Designing a minibinder for an FHA domain-containing protein

The target, an FHA domain-containing protein from Planctomycetota: MFRLASRYVGLTAMNLRSMMPQHESFMLWVDAVGGFWVCLADEVTLGQPVCRGTVDVPILGDISSRHARIRRDGEAYLIEAIRDVHVNGRPVERVASLTDGSRVALGQSVRLAFRRPHPLSATARLDIVSHHHTQPSSDAVLLMADSCILGPDPRSHVVCRDWKQEVILYRHDGSLHCRTTGSLEIDGVCHQRHGQMTRSSHVVGNGFSLSLEEIKP

The starting binder, 65 residues long: DDDDDDDDDEFPLKSESEVIDFLIDLYFDWKDAGGDKEQYEKLVAYRRRLFARLRRRRRRRRRRR

Structure prediction before any mutation:
Amino acid sequence: MFRLASRYVGLTAMNLRSMMPQHESFMLWVDAVGGFWVCLADEVTLGQPVCRGTVDVPILGDISSRHARIRRDGEAYLIEAIRDVHVNGRPVERVASLTDGSRVALGQSVRLAFRRPHPLSATARLDIVSHHHTQPSSDAVLLMADSCILGPDPRSHVVCRDWKQEVILYRHDGSLHCRTTGSLEIDGVCHQRHGQMTRSSHVVGNGFSLSLEEIKP
Amino acid sequence: DDDDDDDDDEFPLKSESEVIDFLIDLYFDWKDAGGDKEQYEKLVAYRRRLFARLRRRRRRRRRRR
Repeated sequence: MFRLASRYVGLTAMNLRSMMPQHESFMLWVDAVGGFWVCLADEVTLGQPVCRGTVDVPILGDISSRHARIRRDGEAYLIEAIRDVHVNGRPVERVASLTDGSRVALGQSVRLAFRRPHPLSATARLDIVSHHHTQPSSDAVLLMADSCILGPDPRSHVVCRDWKQEVILYRHDGSLHCRTTGSLEIDGVCHQRHGQMTRSSHVVGNGFSLSLEEIKP
Repeated sequence: DDDDDDDDDEFPLKSESEVIDFLIDLYFDWKDAGGDKEQYEKLVAYRRRLFARLRRRRRRRRRRR
């Protein structure tokens, strides 16, 4: 742990960020609900996928390979226009704020809706409201901060209408954890209320099931 | 890191992980108690203050170093 932290301090912030966005994303599969592209980095690039470079959130559409960058700083979200970006119908010269309900246009046809569904979490959600898709396809992108809330409450980041309880995915000491009100099974091992996950874990509880899958570059 | 952190008296939770764990406990306690809207608004304000304090503590540590 400490040696690894020293290595990260020895690397430039640019090098660390270039490595981590690809390793810090995963697909969250929520049984009977959908699939969600989860980004753990506090800064993500959006653009068309390319074979030689990397894009943190690849969207198949008429946009450049590096079209925009969304950054989280505490509770605030900013979008930086690398190419043509509009927020709520207004052009972004360099940077604009994103708040709950902001509409984002990338180029001529890609349209996103930005949401901050839950005031108890800095996690945000991006929905592609045009006919475009991430690669691989997802129902939404989650810009995950401290925690991600799944459950029947409409303020959840992932609304699971048939669930009888809430499930919170959260960060703890560099690891992902899952918390609920009762028992849960993580990779075939029973836990009471919470437990640690990996990027490939399968979690089952009373009336819910979800799994995580690494996204490979 | 230094052993003697002046922030101990100002901010009892020392790390982001401790803050996250604490807030999740409070959220589930709130749900178990019936999900009162007034209490919810207090939780939202409290969370904002905790993370603001954590960010200020990190800035002070950087200045001293």

The binder meets the target through its second and third helices. Helix 2 lies across strands carrying the target's I168, Y170, H172 and R179, while helix 3 faces the loop around the target's L120 and the acidic E75 and D146. All structures and outcomes here are computed, not measured. Each step makes mutations in the baseline, meaning the best binder so far, and is compared with it.

Step 1. The D21N variant is predicted to bind less strongly. In the baseline, D21 on helix 2 rests against the target's H172 and hydrogen-bonds to it. Asparagine keeps the shape but drops the charge, which may matter in this setting. The variant cannot be placed reliably on the target, so its contacts are unknown.

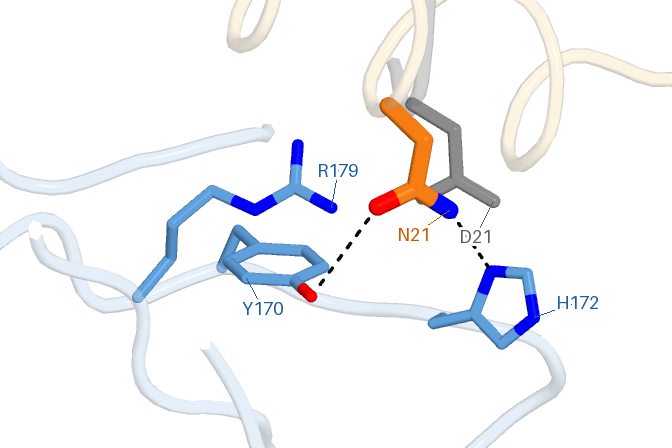
D21N near the target's Y170, H172 and R179, with the old side chain gray, the new one orange and target residues blue. Each close-up shows one of several predicted models, with close polar atoms joined by dashes; some don't hold up in repeat predictions, and the text doesn't count them.

Step 2. The sequence containing I24V, Y27K and F51L is expected to bind more loosely. The binder's I24 covers the target's I168, Y170 and R179. Its Y27 lies against H118, L120 and I168 and hydrogen-bonds to E166, and its F51 touches D146. The mutations trim a side chain and remove two rings, plausibly costing hydrophobic contact, but the new arrangement is uncertain and we cannot blame any single change.

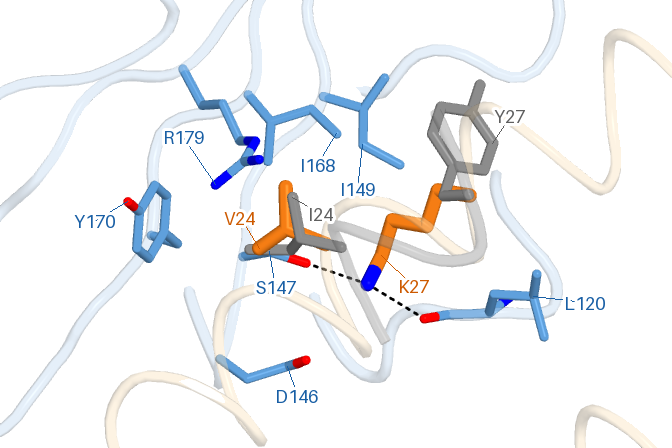
Y27K and I24V near the target's L120, I168, Y170 and R179.

Step 3. For R47M, predicted binding is weaker than the baseline's. R47, on helix 3, forms salt bridges with the target's E75 and D146, hydrogen-bonds to the backbone of L120, and leans on L120 and S121. Methionine offers a long chain but neither charge nor hydrogen-bond donors. No dependable complex emerges, and losing that polar network is the likely reason.

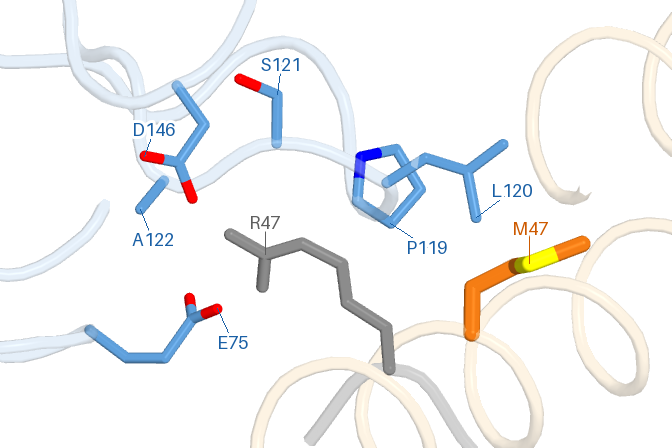
R47M near the target's E75, L120, S121 and D146.

Step 4. Bottom line on S17K, K31E and R47M: poorer predicted binding. On helix 2, S17 hydrogen-bonds to the target's D173, and K31 pairs with its E166. A glutamate at 31 would face a like charge. Still, the variant's position is unresolved, and R47M is unfavorable alone, so we learn little about the other two mutations.

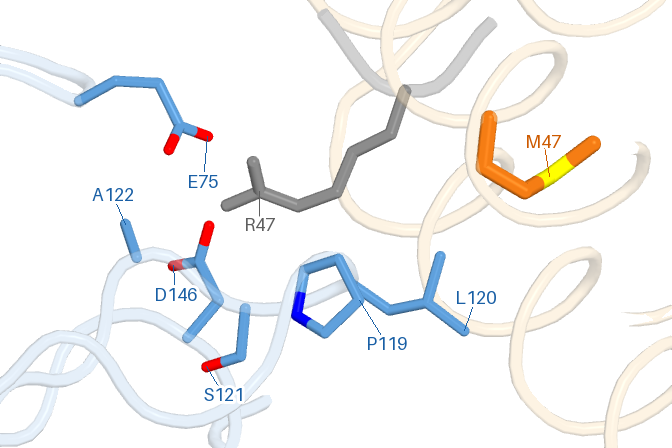
R47M near the target's E75, L120 and D146.

Step 5. Summary for S17G, Y27M and R47K: a predicted setback. Glycine removes the hydroxyl beside the target's D173, and methionine cannot replace tyrosine's hydrogen bond to the target's E166. Lysine keeps the charge at 47 but lacks arginine's broad head, which can reach several partners at once. With no trustworthy placement, any of these could be responsible.

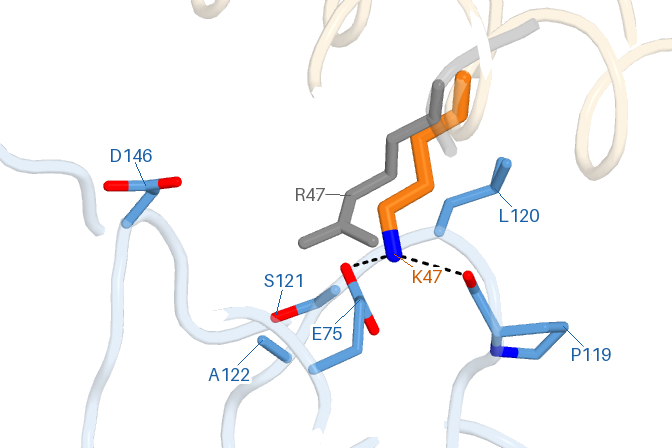
R47K near the target's E75, L120 and D146.

Step 6. Together, Y27W, F28K and R47Y are predicted to disfavor binding. The ring of F28, on helix 2, sits against the target's I168, R179, T180 and T181, so a lysine there would bring positive charge close to R179. Position 27 also grows bulkier and position 47 loses its charge. These are possible causes only, since the binding geometry is unsettled.

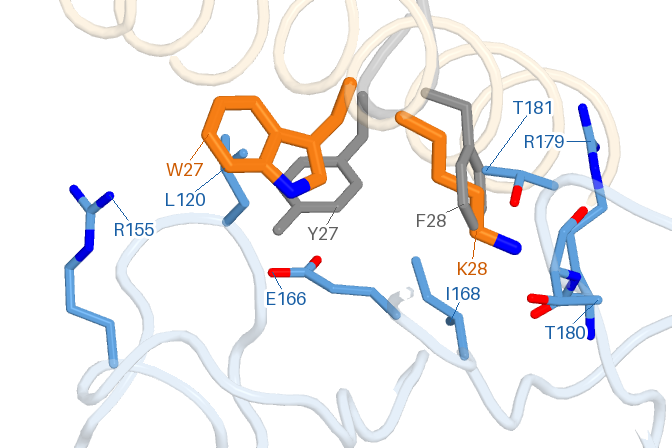
Y27W and F28K, with the variant laid onto the earlier design's pose, near the target's L120, E166, I168 and R179.

Step 7. The F28M, L43E and R47K variant probably binds less strongly, according to the prediction. L43, on helix 3, touches the target's L120, and glutamate is a poor chemical match for that leucine. Methionine stays hydrophobic at 28 but gives up the flat ring. Again we have no firm pose and cannot separate the effects.

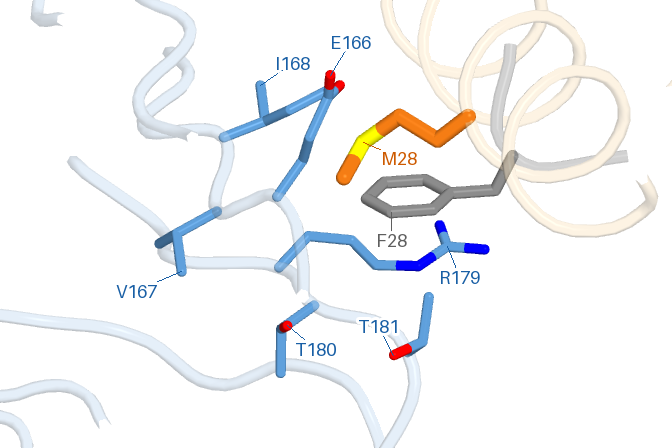
F28M, with the variant laid onto the earlier design's pose, near the target's I168, R179, T180 and T181.

Step 8. The sequence containing F22R is predicted to bind more tightly, and it becomes the baseline. Position 22 is on helix 2, but neither residue makes lasting contact with the target, so contacts do not explain the gain. Perhaps arginine suits this position among the binder's own acidic side chains.

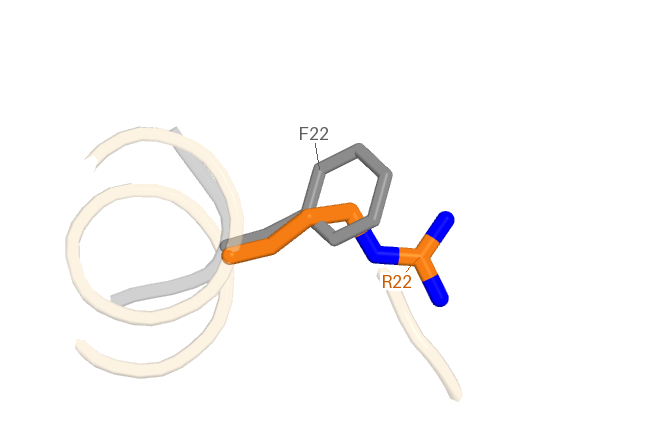
F22R, with no target residue close enough to be drawn.

Step 9. With R47P, computed binding is far weaker than the baseline's. Proline gives up the salt bridges to the target's E75 and D146, just as methionine does. It also lacks a backbone NH and tends to kink a helix, which may account for the larger loss. The model cannot dock this variant convincingly.

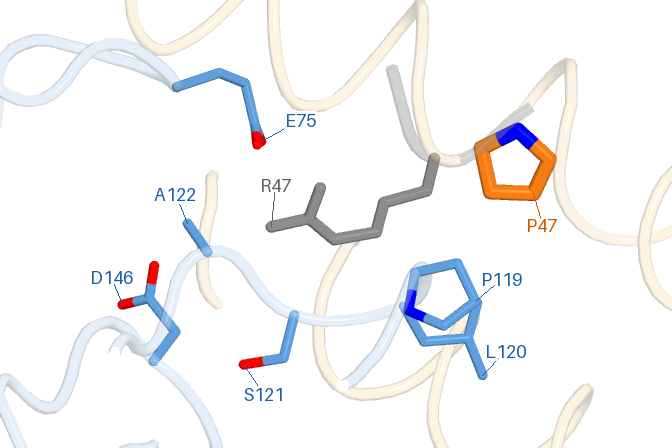
R47P near the target's E75, P119, L120 and D146.

Step 10. Bottom line on S17N, D21N and F51L: poorer modelled binding. The first two mutations put amides where the binder hydrogen-bonds to the target's H172 and D173. The third shrinks the side chain touching the target's D146. The resulting complex is too uncertain to show which contacts survive.

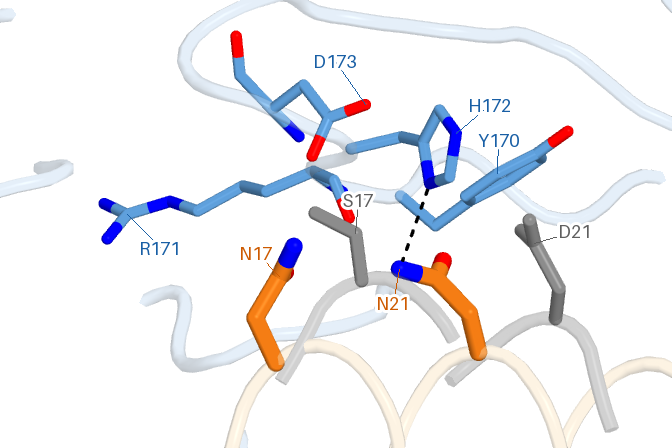
S17N and D21N near the target's Y170, R171, H172 and D173.

Step 11. Summary for F28E, L43V and R47L: a large predicted setback. Glutamate replaces the ring over the target's I168, valine shortens the reach toward its L120, and leucine cannot pair with its E75 or D146. Both helices probably lose their hold, although there is no reliable structure to confirm it.

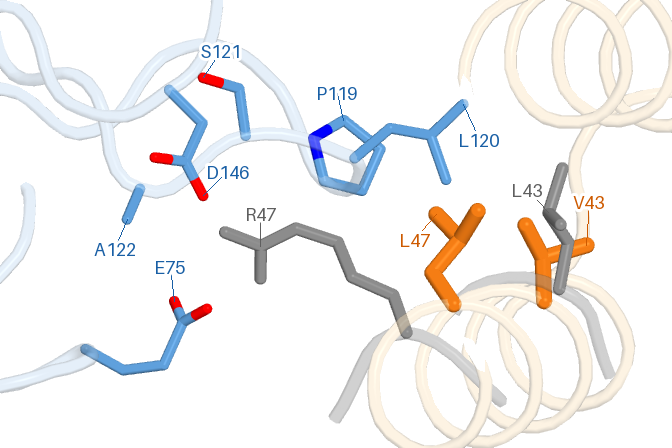
R47L and L43V near the target's E75, L120 and D146.

Step 12. The combination of S17N, D21N and G35K is expected to disfavor binding. The amides again alter the hydrogen bonding around the target's H172 and D173. G35 lies in the loop after helix 2, without a stable target contact, and lysine might strain a turn that suits glycine. The pose is doubtful, leaving the cause open.

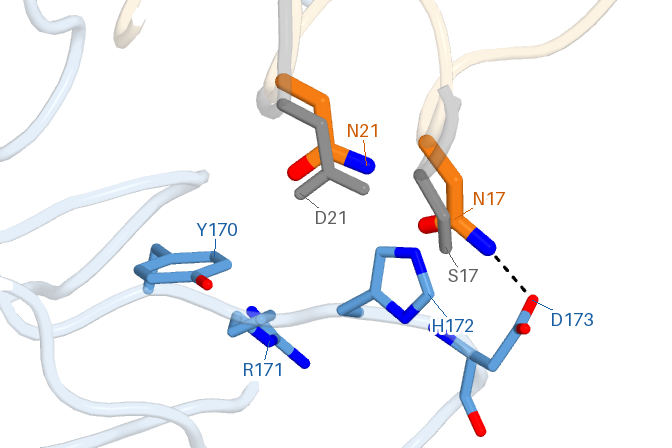
S17N and D21N beside the target's R171, H172 and D173.

Step 13. The D5G, I20T and D29E variant is predicted to bind more strongly, and all three mutations carry forward. Only position 20, on helix 2, consistently touches the target. Isoleucine contacts D146 and Y170, while threonine retains just Y170. A smaller, polar residue may suit the neighborhood of an aspartate, but D5G in helix 1 or D29E in helix 2 could also contribute.

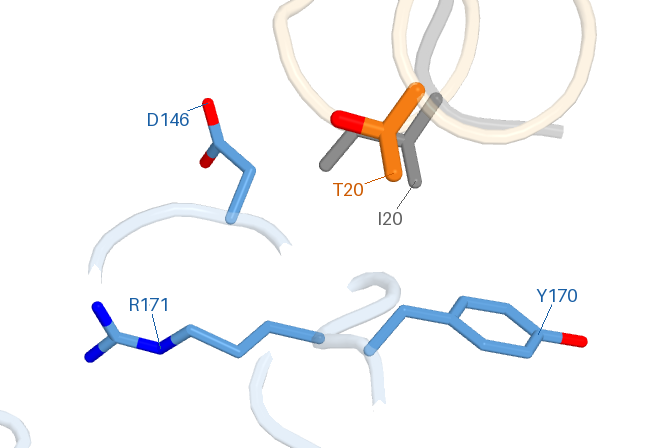
I20T near the target's D146, Y170 and R171.

Step 14. The sequence containing S17N, D21N and R62A is expected to bind more tightly, giving a new baseline. N17 trades serine's contacts with the target's H172 and D173 for hydrogen bonds to D146 and the backbone of R171. N21 keeps the hydrogen bond to H172, adds one to that same backbone, and rests on Y170 and H172. The binder's E16 gains a salt bridge with the target's R72, while its T20 leaves Y170 and its I24 leaves R179. Position 62, late in helix 3, stays clear of the target.

Amides can both donate and accept hydrogen bonds, which suits an exposed strand edge. Yet this same pair fares worse in steps 10 and 12, so context seems to matter. The difference could lie in the mutations from step 13, in R62A, or in the absence of F51L and G35K.

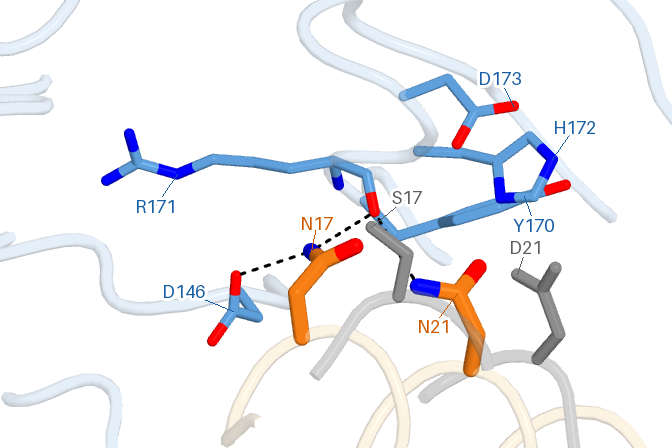
S17N and D21N near the target's D146, Y170, R171 and H172.

Step 15. For D8F and D9A, predicted binding is far weaker than the baseline's. Both positions are in helix 1, and neither holds onto the target before or after. Even so, the binder's E16 loses its salt bridge with the target's R72, and its N17 loses contact with D146. Replacing these charges with hydrophobic groups may indirectly shift the start of helix 2.

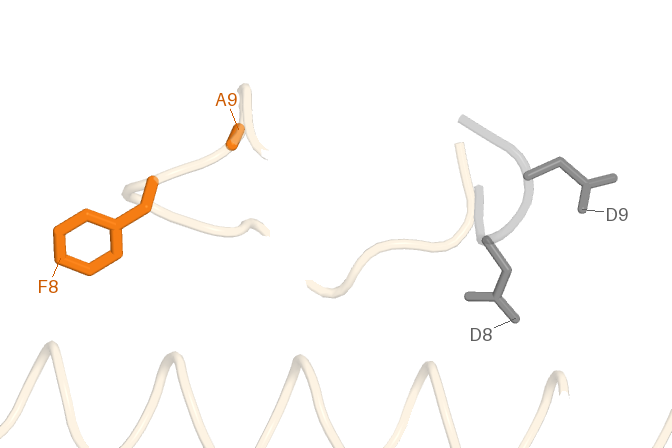
D8F and D9A, with the old binder laid onto the new pose and no target residue close enough to be drawn.

Step 16. Bottom line on P12I and L23T: improved predicted binding, and both are kept. On helix 2, T23 touches the target's L120, which L23 does not steadily do. Position 12, in the preceding loop, remains off the interface. The binder's E16 loses its salt bridge with the target's R72 and exchanges one like-charged neighbor, D146, for another, D73. The added contact with L120 may help, but neither mutation is tested alone.

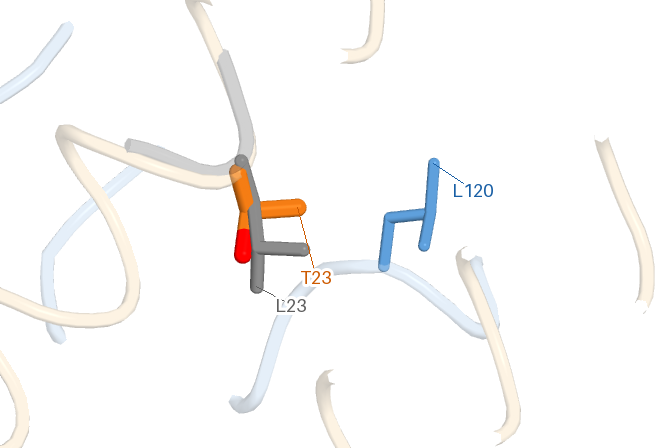
L23T near the target's L120.

This last variant is the best overall. It carries D5G, P12I, S17N, I20T, D21N, F22R, L23T, D29E and R62A, has a confidently modelled interface, and is predicted to bind far better than the starting design.

The final sequence: DDDDGDDDDEFILKSENEVTNRTIDLYFEWKDAGGDKEQYEKLVAYRRRLFARLRRRRRRRARRR

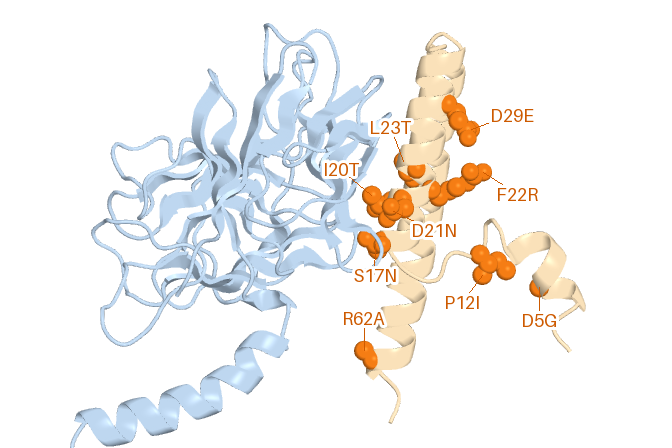
The whole final complex, with the target pale blue, the binder pale orange and side chains that differ from the start as orange spheres.

So what does this target want? The predictions favor a hydrophobic center, with the binder's I24, Y27 and F28 over the target's I168, and its T23, Y27, Y40, L43 and V44 around L120. They favor arginine at 47, which in the final model pairs with the target's E75 and hydrogen-bonds to the backbone of P119 and L120. The neighboring F51 rests on the target's G74 and E75.

At the rim, the final model matches charges: the binder's D25 with the target's R179, K31 with E166, D32 with R193, and R58 with D73. Small polar residues at 17, 20 and 21 suit the target's D146, R171 and H172, though the asparagines appear in an improvement only alongside the later mutations.

The predictions argue against replacing R47, especially with proline, and against making 8 and 9 hydrophobic together. They also discourage disturbing the rings at 27, 28 and 51, although that evidence comes only from combined mutations.